# Reading an antibody interface with ZapA

The starting design is an antibody Fv that sits across a largely helical face of the cell division protein ZapA from Synergistaceae. Its heavy chain meets mostly charged residues, while its light chain covers a nonpolar patch. All structures and outcomes here are computed predictions, judged at the interface, rather than measurements.

Target: MDEAREIRSLGDGRYTFWIGRGRYTLSTKIDSARFIRIVEDAGALVEAFPQNLGQDERLVLALLALENRVEELNDKIDALTEKFGAGGDGR

Starting design: VH: EVQLVESGPGLVKPSETLSLTCTVSRFINSGHQWTWIRQPPGKGLEWIGGIYGTGLTYYSSWAKSRVTISVDTSKNQFSLKLSSVTAADTAVYYCARKGPSYEDGGPGIALWGQGTLVTVSS VL: DIQMTQSPSSLSASVGDRVTITCQSIKSGSNIDVGWYQQKPGKAPKLLIYEASNLQSGVPSRFSGSGSGTDFTLTISSLQPEDFATYYCAGLDFISMTTTFGQGTKVEIK

Backbone model:
Amino acid sequence: MDEAREIRSLGDGRYTFWIGRGRYTLSTKIDSARFIRIVEDAGALVEAFPQNLGQDERLVLALLALENRVEELNDKIDALTEKFGAGGDGR
Amino acid sequence: EVQLVESGPGLVKPSETLSLTCTVSRFINSGHQWTWIRQPPGKGLEWIGGIYGTGLTYYSSWAKSRVTISVDTSKNQFSLKLSSVTAADTAVYYCARKGPSYEDGGPGIALWGQGTLVTVSS
Amino acid sequence: DIQMTQSPSSLSASVGDRVTITCQSIKSGSNIDVGWYQQKPGKAPKLLIYEASNLQSGVPSRFSGSGSGTDFTLTISSLQPEDFATYYCAGLDFISMTTTFGQGTKVEIK
Repeated sequence: MDEAREIRSLGDGRYTFWIGRGRYTLSTKIDSARFIRIVEDAGALVEAFPQNLGQDERLVLALLALENRVEELNDKIDALTEKFGAGGDGR
Repeated sequence: EVQLVESGPGLVKPSETLSLTCTVSRFINSGHQWTWIRQPPGKGLEWIGGIYGTGLTYYSSWAKSRVTISVDTSKNQFSLKLSSVTAADTAVYYCARKGPSYEDGGPGIALWGQGTLVTVSS
Repeated sequence: DIQMTQSPSSLSASVGDRVTITCQSIKSGSNIDVGWYQQKPGKAPKLLIYEASNLQSGVPSRFSGSGSGTDFTLTISSLQPEDFATYYCAGLDFISMTTTFGQGTKVEIK
């Protein structure tokens, strides 16, 4: 709704940006392109949840969804590890 | 106005890879999820997965082992590859767009392509 | 992935009838968002309702959505000739971020 919600560099590794309804400012040494992707991904996830939910609720849902994604990645790593460990040349 | 068009082969042999491309008139917003949905003839809709312009993907449980969704924002395209196809993969395939919650249509799938039939046959 | 059970699978109705279609999540629904879609033969689906109860722009006001938790309802207050179609619910699971369509409900002329 508010098109002024784009991430903005303030210089010297400082950024202002929106996640859902919250505006945040922080400094980081992370490469700018990488940081912008992180903010865009986090914002997209929060904005996948209904607007009638509160900001705190949407942030908690986003945390849980991210933790679930980590668990799924760990499952994939475990499957690859078992494949290589079992045969020494798992495909 | 944003438009989506599916393209790719209409016939795929069993055990091969089904490959489709969706051409969009433009990518507007990193909050849009570009999705694939399929519908076997005479049956219901089945969500496959989606991708954001950053490359972040989500898949249905069955799709995780067989499906890769990719995006190329410089070409205004996103794609579907479905490996090891069988007759059960015969369907009309739709590309579509899911919006962020602050847009009209919210997180609903408000924009759809016309669909393309893919038949898996020897 | 969540499961969405639509009911009924089909119904016959007359123009002017009130039509109600239900969609139920068998898995706990506290983490679900629901949309409703209309599909006519040979056509792509059309979004009717998003976030359970919000009417999509351009959709007639005779369509409405309600519900929360595990039980969701699409209502057509006075069925029109152009409303004979198949209707789908779709649930988004907030934890897995996966979408599941219901089986569909075919609305036919009586």

H: and L: mark the binder's heavy and light chains, each numbered sequentially. Residues without a prefix belong to ZapA.

## Contacts across both chains

Round 1. H:Leu56 rests against Asp41 and Arg69, and L:Phe94 against Phe49, Pro50 and Leu61. What happens with H:Leu56Tyr and L:Phe94Tyr?

Prediction: The pair scores below the starting design. Both tyrosines keep the same partners, so contacts do not explain the drop, though a hydroxyl may suit the nonpolar patch poorly.

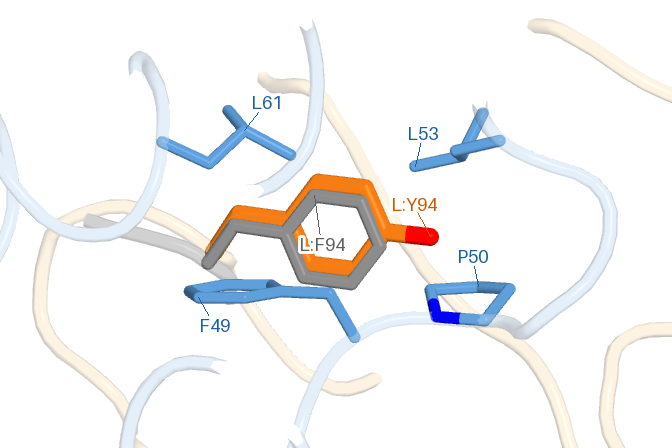
L:Phe94Tyr near Phe49, Pro50 and Leu61, with the old side chain gray, the new one orange and target residues blue. These views use one predicted model apiece and draw its polar contacts as dashes; a bond that most other predictions lack is treated as absent in the text.

Round 2. H:Ser101 hydrogen-bonds to Glu47 and Arg58, while L:Glu51 touches Pro50 and bonds to the Gln51 backbone. How do H:Ser101Lys and L:Glu51Ile fare?

Prediction: They underperform badly in silico, and no reliable pose emerges. A positive charge near Arg58 or the loss of polar contacts could be responsible.

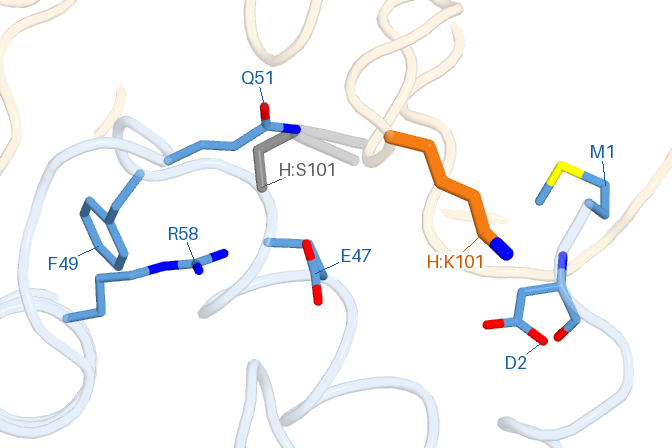
H:Ser101Lys with Glu47, Phe49, Gln51 and Arg58.

Round 3. H:Leu56 lies against Asp41 and Arg69, and H:Pro107 grazes Ala48. What follows from H:Leu56Asn and H:Pro107Gly?

Prediction: The design scores level with the start. The asparagine hydrogen-bonds to Arg69 but leaves Asp41, the glycine makes no lasting contact, and H:Ser101 gains a backbone bond to Gln51. Gains and losses may cancel.

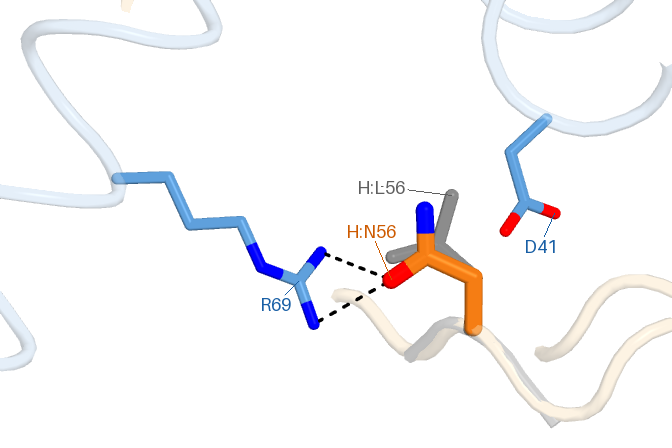
H:Leu56Asn beside Asp41 and Arg69.

Round 4. H:Tyr52 covers Ala44, and L:Leu92 just reaches Ala48. What do H:Tyr52Ser and L:Leu92Gly do?

Prediction: The pair is computed to be strongly unfavorable, with no dependable placement on ZapA. Small alanines leave room for bulky partners, so shrinking both binder residues may leave gaps.

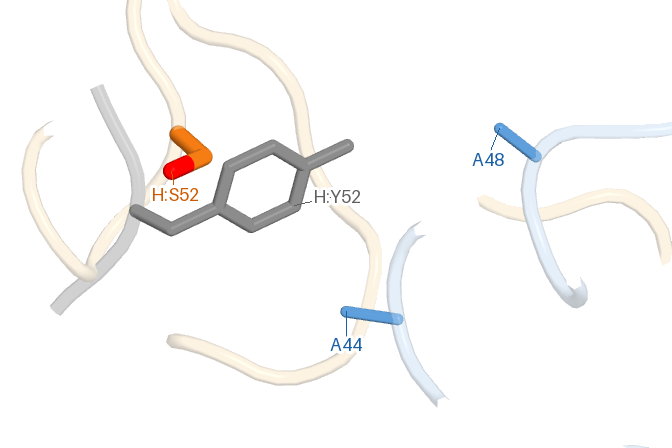
H:Tyr52Ser with Ala44 and Ala48.

## The heavy loops along the charged helices

Round 5. H:Gly31 brushes Ala44, and H:Thr57 makes a backbone hydrogen bond to Arg69. What comes of H:Gly31Arg and H:Thr57Asp?

Prediction: The pair outperforms the start in silico and becomes the running best. H:Arg31 lies along Gly43 and Ala44, bonds to the Trp18 backbone and forms a salt bridge with Glu47, which loses a hydrogen bond from H:Ser101. H:Asp57 keeps the backbone bond and adds a salt bridge to Arg69. Complementary charges plausibly help, but neither mutation can take sole credit.

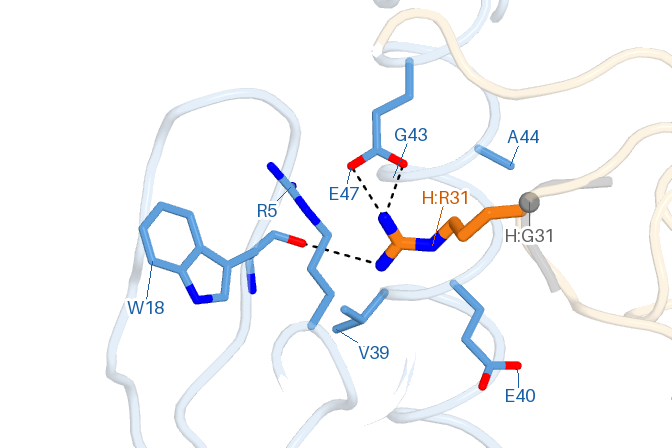
H:Gly31Arg among Trp18, Glu40, Gly43, Ala44 and Glu47.

Round 6. H:Arg31 now reaches Trp18, Gly43, Ala44 and Glu47. How does H:Arg31Tyr compare?

Prediction: It scores about even with the running best, so the arginine stays. The tyrosine leans on Arg5 instead, H:Ser101 recovers its bond to Glu47, and contacts with Asp41 and Ala65 lapse elsewhere. The salt bridge from H:Arg31 appears replaceable.

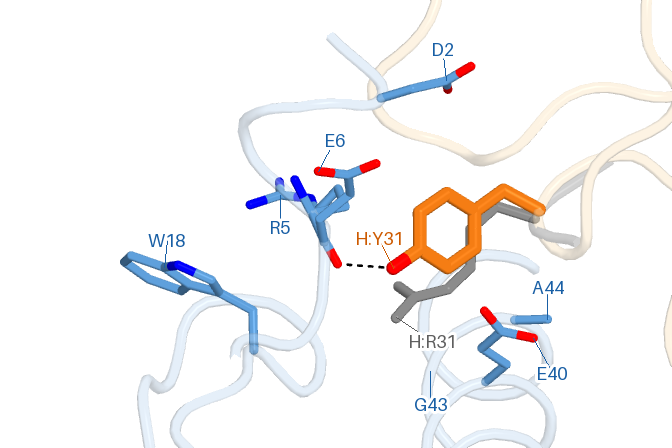
H:Arg31Tyr with Arg5, Trp18, Glu40 and Ala44.

Round 7. H:Asn29 skims Asp2, and H:Tyr102 rests on Arg5 and Glu47. What is the effect of H:Asn29Ser and H:Tyr102Phe?

Prediction: The pair is computed to be neutral and is set aside. The serine has no regular partner, while the phenylalanine meets Gly20, Arg21, Glu47 and Arg58. The ring seems able to serve without its hydroxyl.

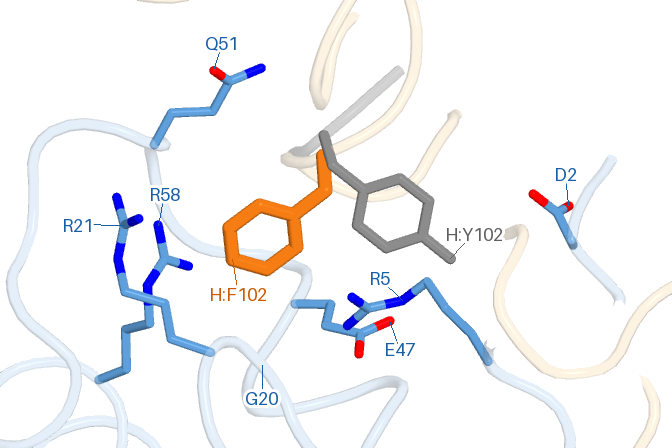
H:Tyr102Phe near Arg5, Gly20, Arg21, Glu47 and Arg58.

## Around Pro50 and Arg69

Round 8. H:Tyr58 lies against Arg69, and L:Asp33 against Pro50. Where do H:Tyr58Ala and L:Asp33Leu lead?

Prediction: The design scores far below the running best, and its pose is uncertain. Aromatic rings pack well against arginine, so removing this one may be costly. The leucine could also crowd Pro50.

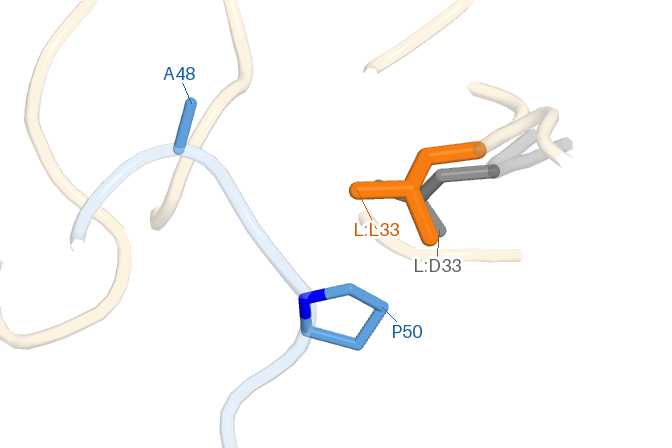
L:Asp33Leu beside Ala48 and Pro50.

Round 9. H:Asn29 sits at the edge of Asp2, while L:Phe94 spans Phe49, Pro50 and Leu61. What about H:Asn29Ser with L:Phe94Leu?

Prediction: This combination underperforms in silico. The serine again lacks a partner, the leucine no longer reaches Leu61, and contacts with Asp41 and Ala65 slip elsewhere. Since H:Asn29Ser was tolerated in round 7, poorer filling of the nonpolar patch is the likelier cause.

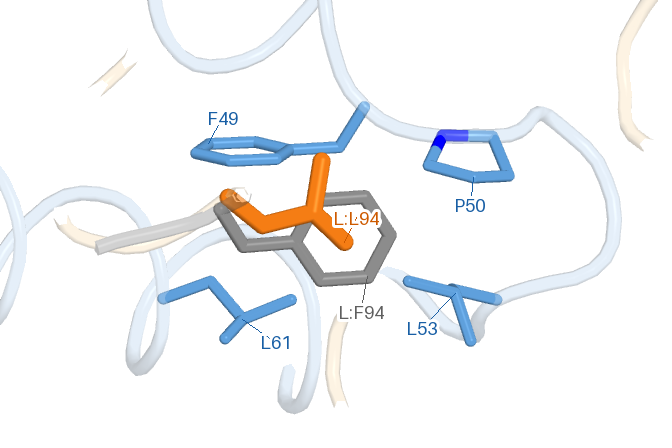
L:Phe94Leu with Phe49, Pro50 and Leu61.

Round 10. H:Leu56 touches Asp41 and Arg69, and H:Ser101 touches Gln51 and hydrogen-bonds to Glu47, Phe49 and Arg58. How do H:Leu56Arg and H:Ser101Val perform?

Prediction: Together they are computed to be unfavorable. The arginine forms a salt bridge with Asp41 but sits near the like charge of Arg69. The valine keeps the backbone bond to Glu47 and nestles by Phe49, Pro50 and Gln51, yet loses Arg58. Repulsion or that lost contact may outweigh the gains.

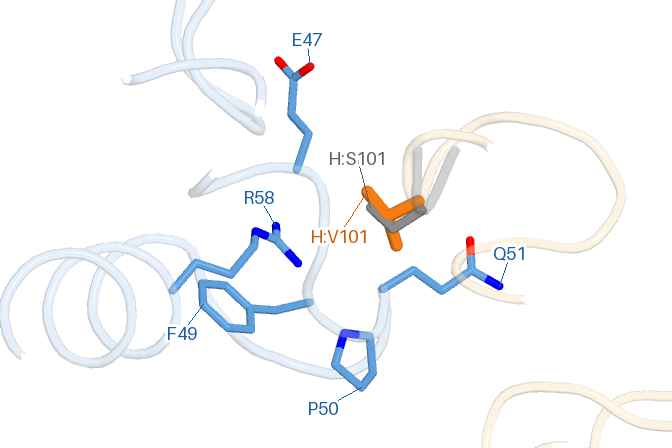
H:Ser101Val with Glu47, Phe49, Pro50, Gln51 and Arg58.

Round 11. H:Tyr58 and L:Asp33 contact Arg69 and Pro50, respectively. What results from H:Tyr58Ser and L:Asp33Lys?

Prediction: The pair is computed to be highly unfavorable, and the complex cannot be modelled reliably. As in round 8, a ring disappears while the side chain by Pro50 grows, so the two possible causes remain entangled.

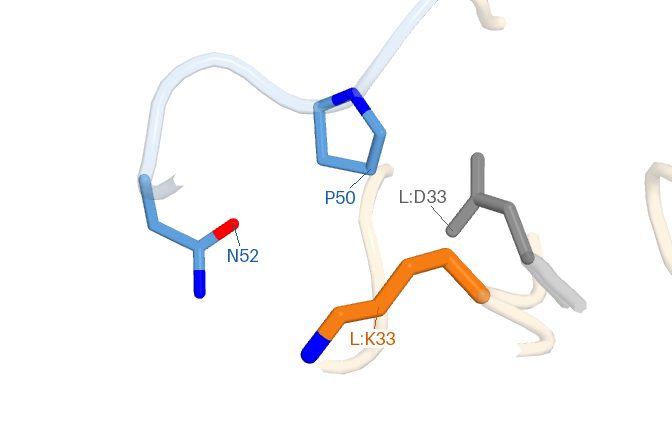
L:Asp33Lys near Pro50 and Asn52.

Round 12. H:Gly55 has no consistent contact with ZapA. What does H:Gly55Arg change?

Prediction: It scores above the running best and is carried forward. The arginine lies against Arg37 and its backbone hydrogen-bonds to Arg69, while H:Thr54 lets go of Asp41. The added packing and bond seem to outweigh the like charge of Arg37.

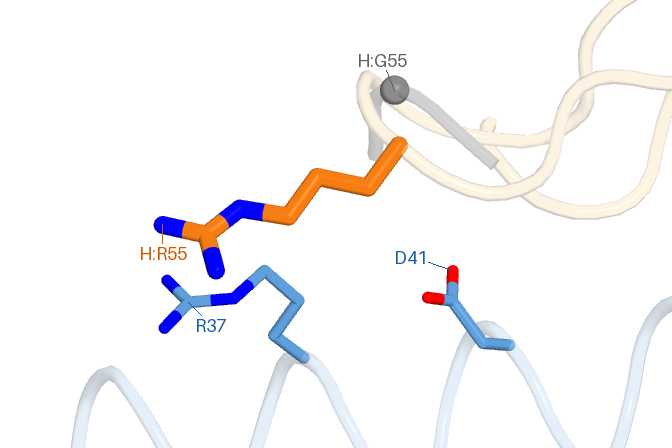
H:Gly55Arg with Arg37 and Asp41.

## From Glu40 to the Pro50 loop

Round 13. H:Ser30 rests on Glu40, and L:Leu92 has only a glancing contact with Ala48. How do H:Ser30Gly and L:Leu92Phe compare?

Prediction: They score on a par with the running best and are not kept. The phenylalanine settles against Ala48 and Phe49, while the glycine only grazes Glu40 and Ala44. Extra packing may offset the thinner contact at Glu40.

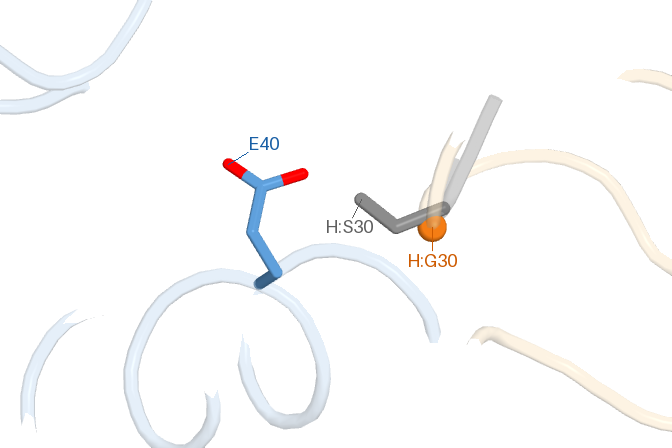
H:Ser30Gly beside Glu40.

Round 14. H:Tyr58 lies on Arg69, while H:Ser101 touches Gln51 and bonds to Glu47, Phe49 and Arg58. What follows from H:Tyr58Phe and H:Ser101Phe?

Prediction: The pair outperforms the running best in silico and replaces it. H:Phe58 stays on Arg69. H:Phe101 keeps the backbone bond to Glu47 and packs among Gly20, Arg21, Glu47, Gln51 and Arg58. Nearby, H:Ser30 and H:Arg31 gain contacts with Glu40, and H:Pro100 meets Glu47. Fuller packing around H:Phe101 is a plausible reason, though neither mutation is tested alone.

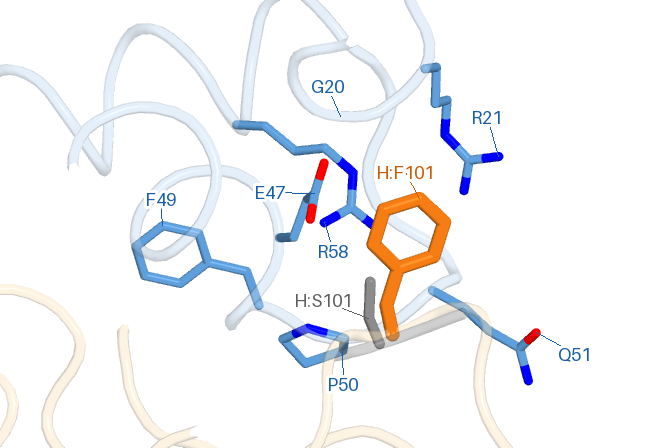
H:Ser101Phe among Gly20, Arg21, Glu47, Gln51 and Arg58.

Round 15. H:Tyr102 touches Arg5 and hydrogen-bonds to Glu47. What happens with H:Tyr102Val?

Prediction: The mutation scores below the running best and is dropped. Valine makes no sustained contact, and H:Ser30 and H:Arg31 lose interactions with Glu40 and Trp18. Given round 7, the ring's reach probably matters more than its hydroxyl.

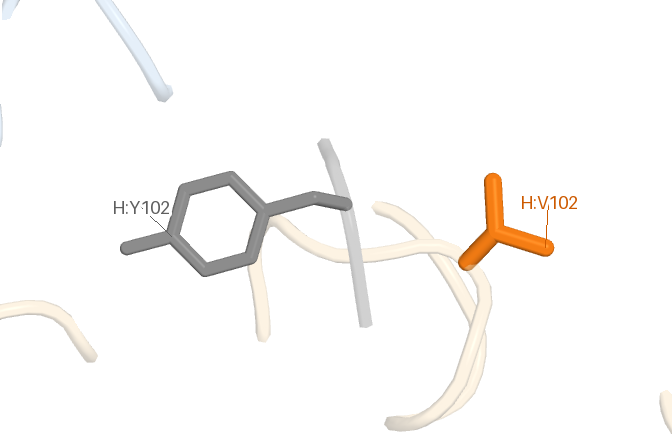
H:Tyr102Val, with the old binder laid onto the new pose and no target residue close enough to draw.

Round 16. L:Asp33 sits against Pro50. What does L:Asp33Gly do?

Prediction: It is computed to make little difference, so the aspartate stays. The glycine loses contact, but L:Ile32 moves onto Pro50 and Leu61 as neighboring contacts rearrange. This suggests that rounds 8 and 11 reflect added bulk here or the missing ring at H:58, more than loss of the aspartate.

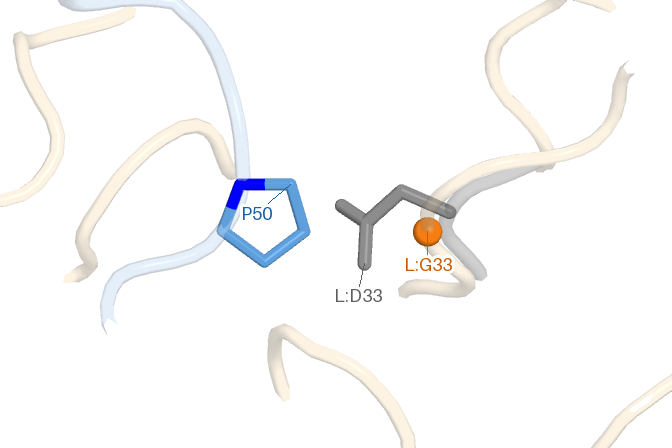
L:Asp33Gly beside Pro50.

## What ZapA wants from a binder

The best design comes from round 14 and carries H:Gly31Arg, H:Gly55Arg, H:Thr57Asp, H:Tyr58Phe and H:Ser101Phe. It scores far above the start, with a confidently predicted interface.

Final design: VH: EVQLVESGPGLVKPSETLSLTCTVSRFINSRHQWTWIRQPPGKGLEWIGGIYGTRLDFYSSWAKSRVTISVDTSKNQFSLKLSSVTAADTAVYYCARKGPFYEDGGPGIALWGQGTLVTVSS VL: DIQMTQSPSSLSASVGDRVTITCQSIKSGSNIDVGWYQQKPGKAPKLLIYEASNLQSGVPSRFSGSGSGTDFTLTISSLQPEDFATYYCAGLDFISMTTTFGQGTKVEIK

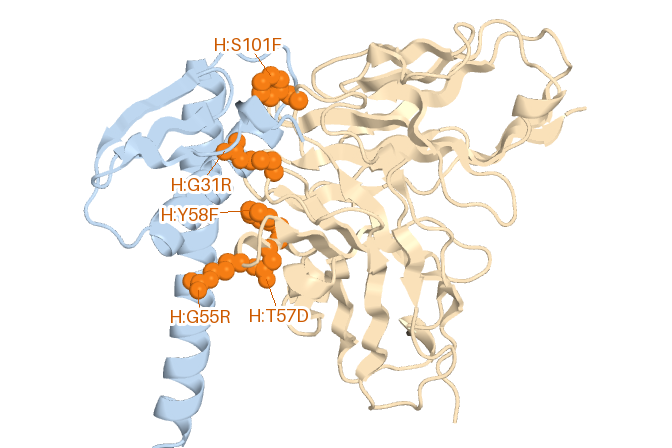
The final complex, with ZapA pale blue, the binder pale orange and side chains that differ from the start as orange spheres.

Around Glu47, the predictions favor aromatic rings at H:101 and H:102 and a large residue at H:31, either arginine or tyrosine. Around Arg69, they favor arginine at H:55, leucine or asparagine at H:56, aspartate at H:57 and a ring at H:58. On the nonpolar patch, they favor phenylalanine at L:94, alongside the untested L:Ile95 and L:Met97. H:29, H:30 and H:107 look more forgiving.

The predictions argue against valine at H:102. With less certainty, because the mutations come in pairs, they also discourage shrinking H:Tyr52, L:Leu92 or the ring at H:58, enlarging L:33, replacing L:Phe94, making L:51 nonpolar, and placing a positive charge at H:56 or H:101.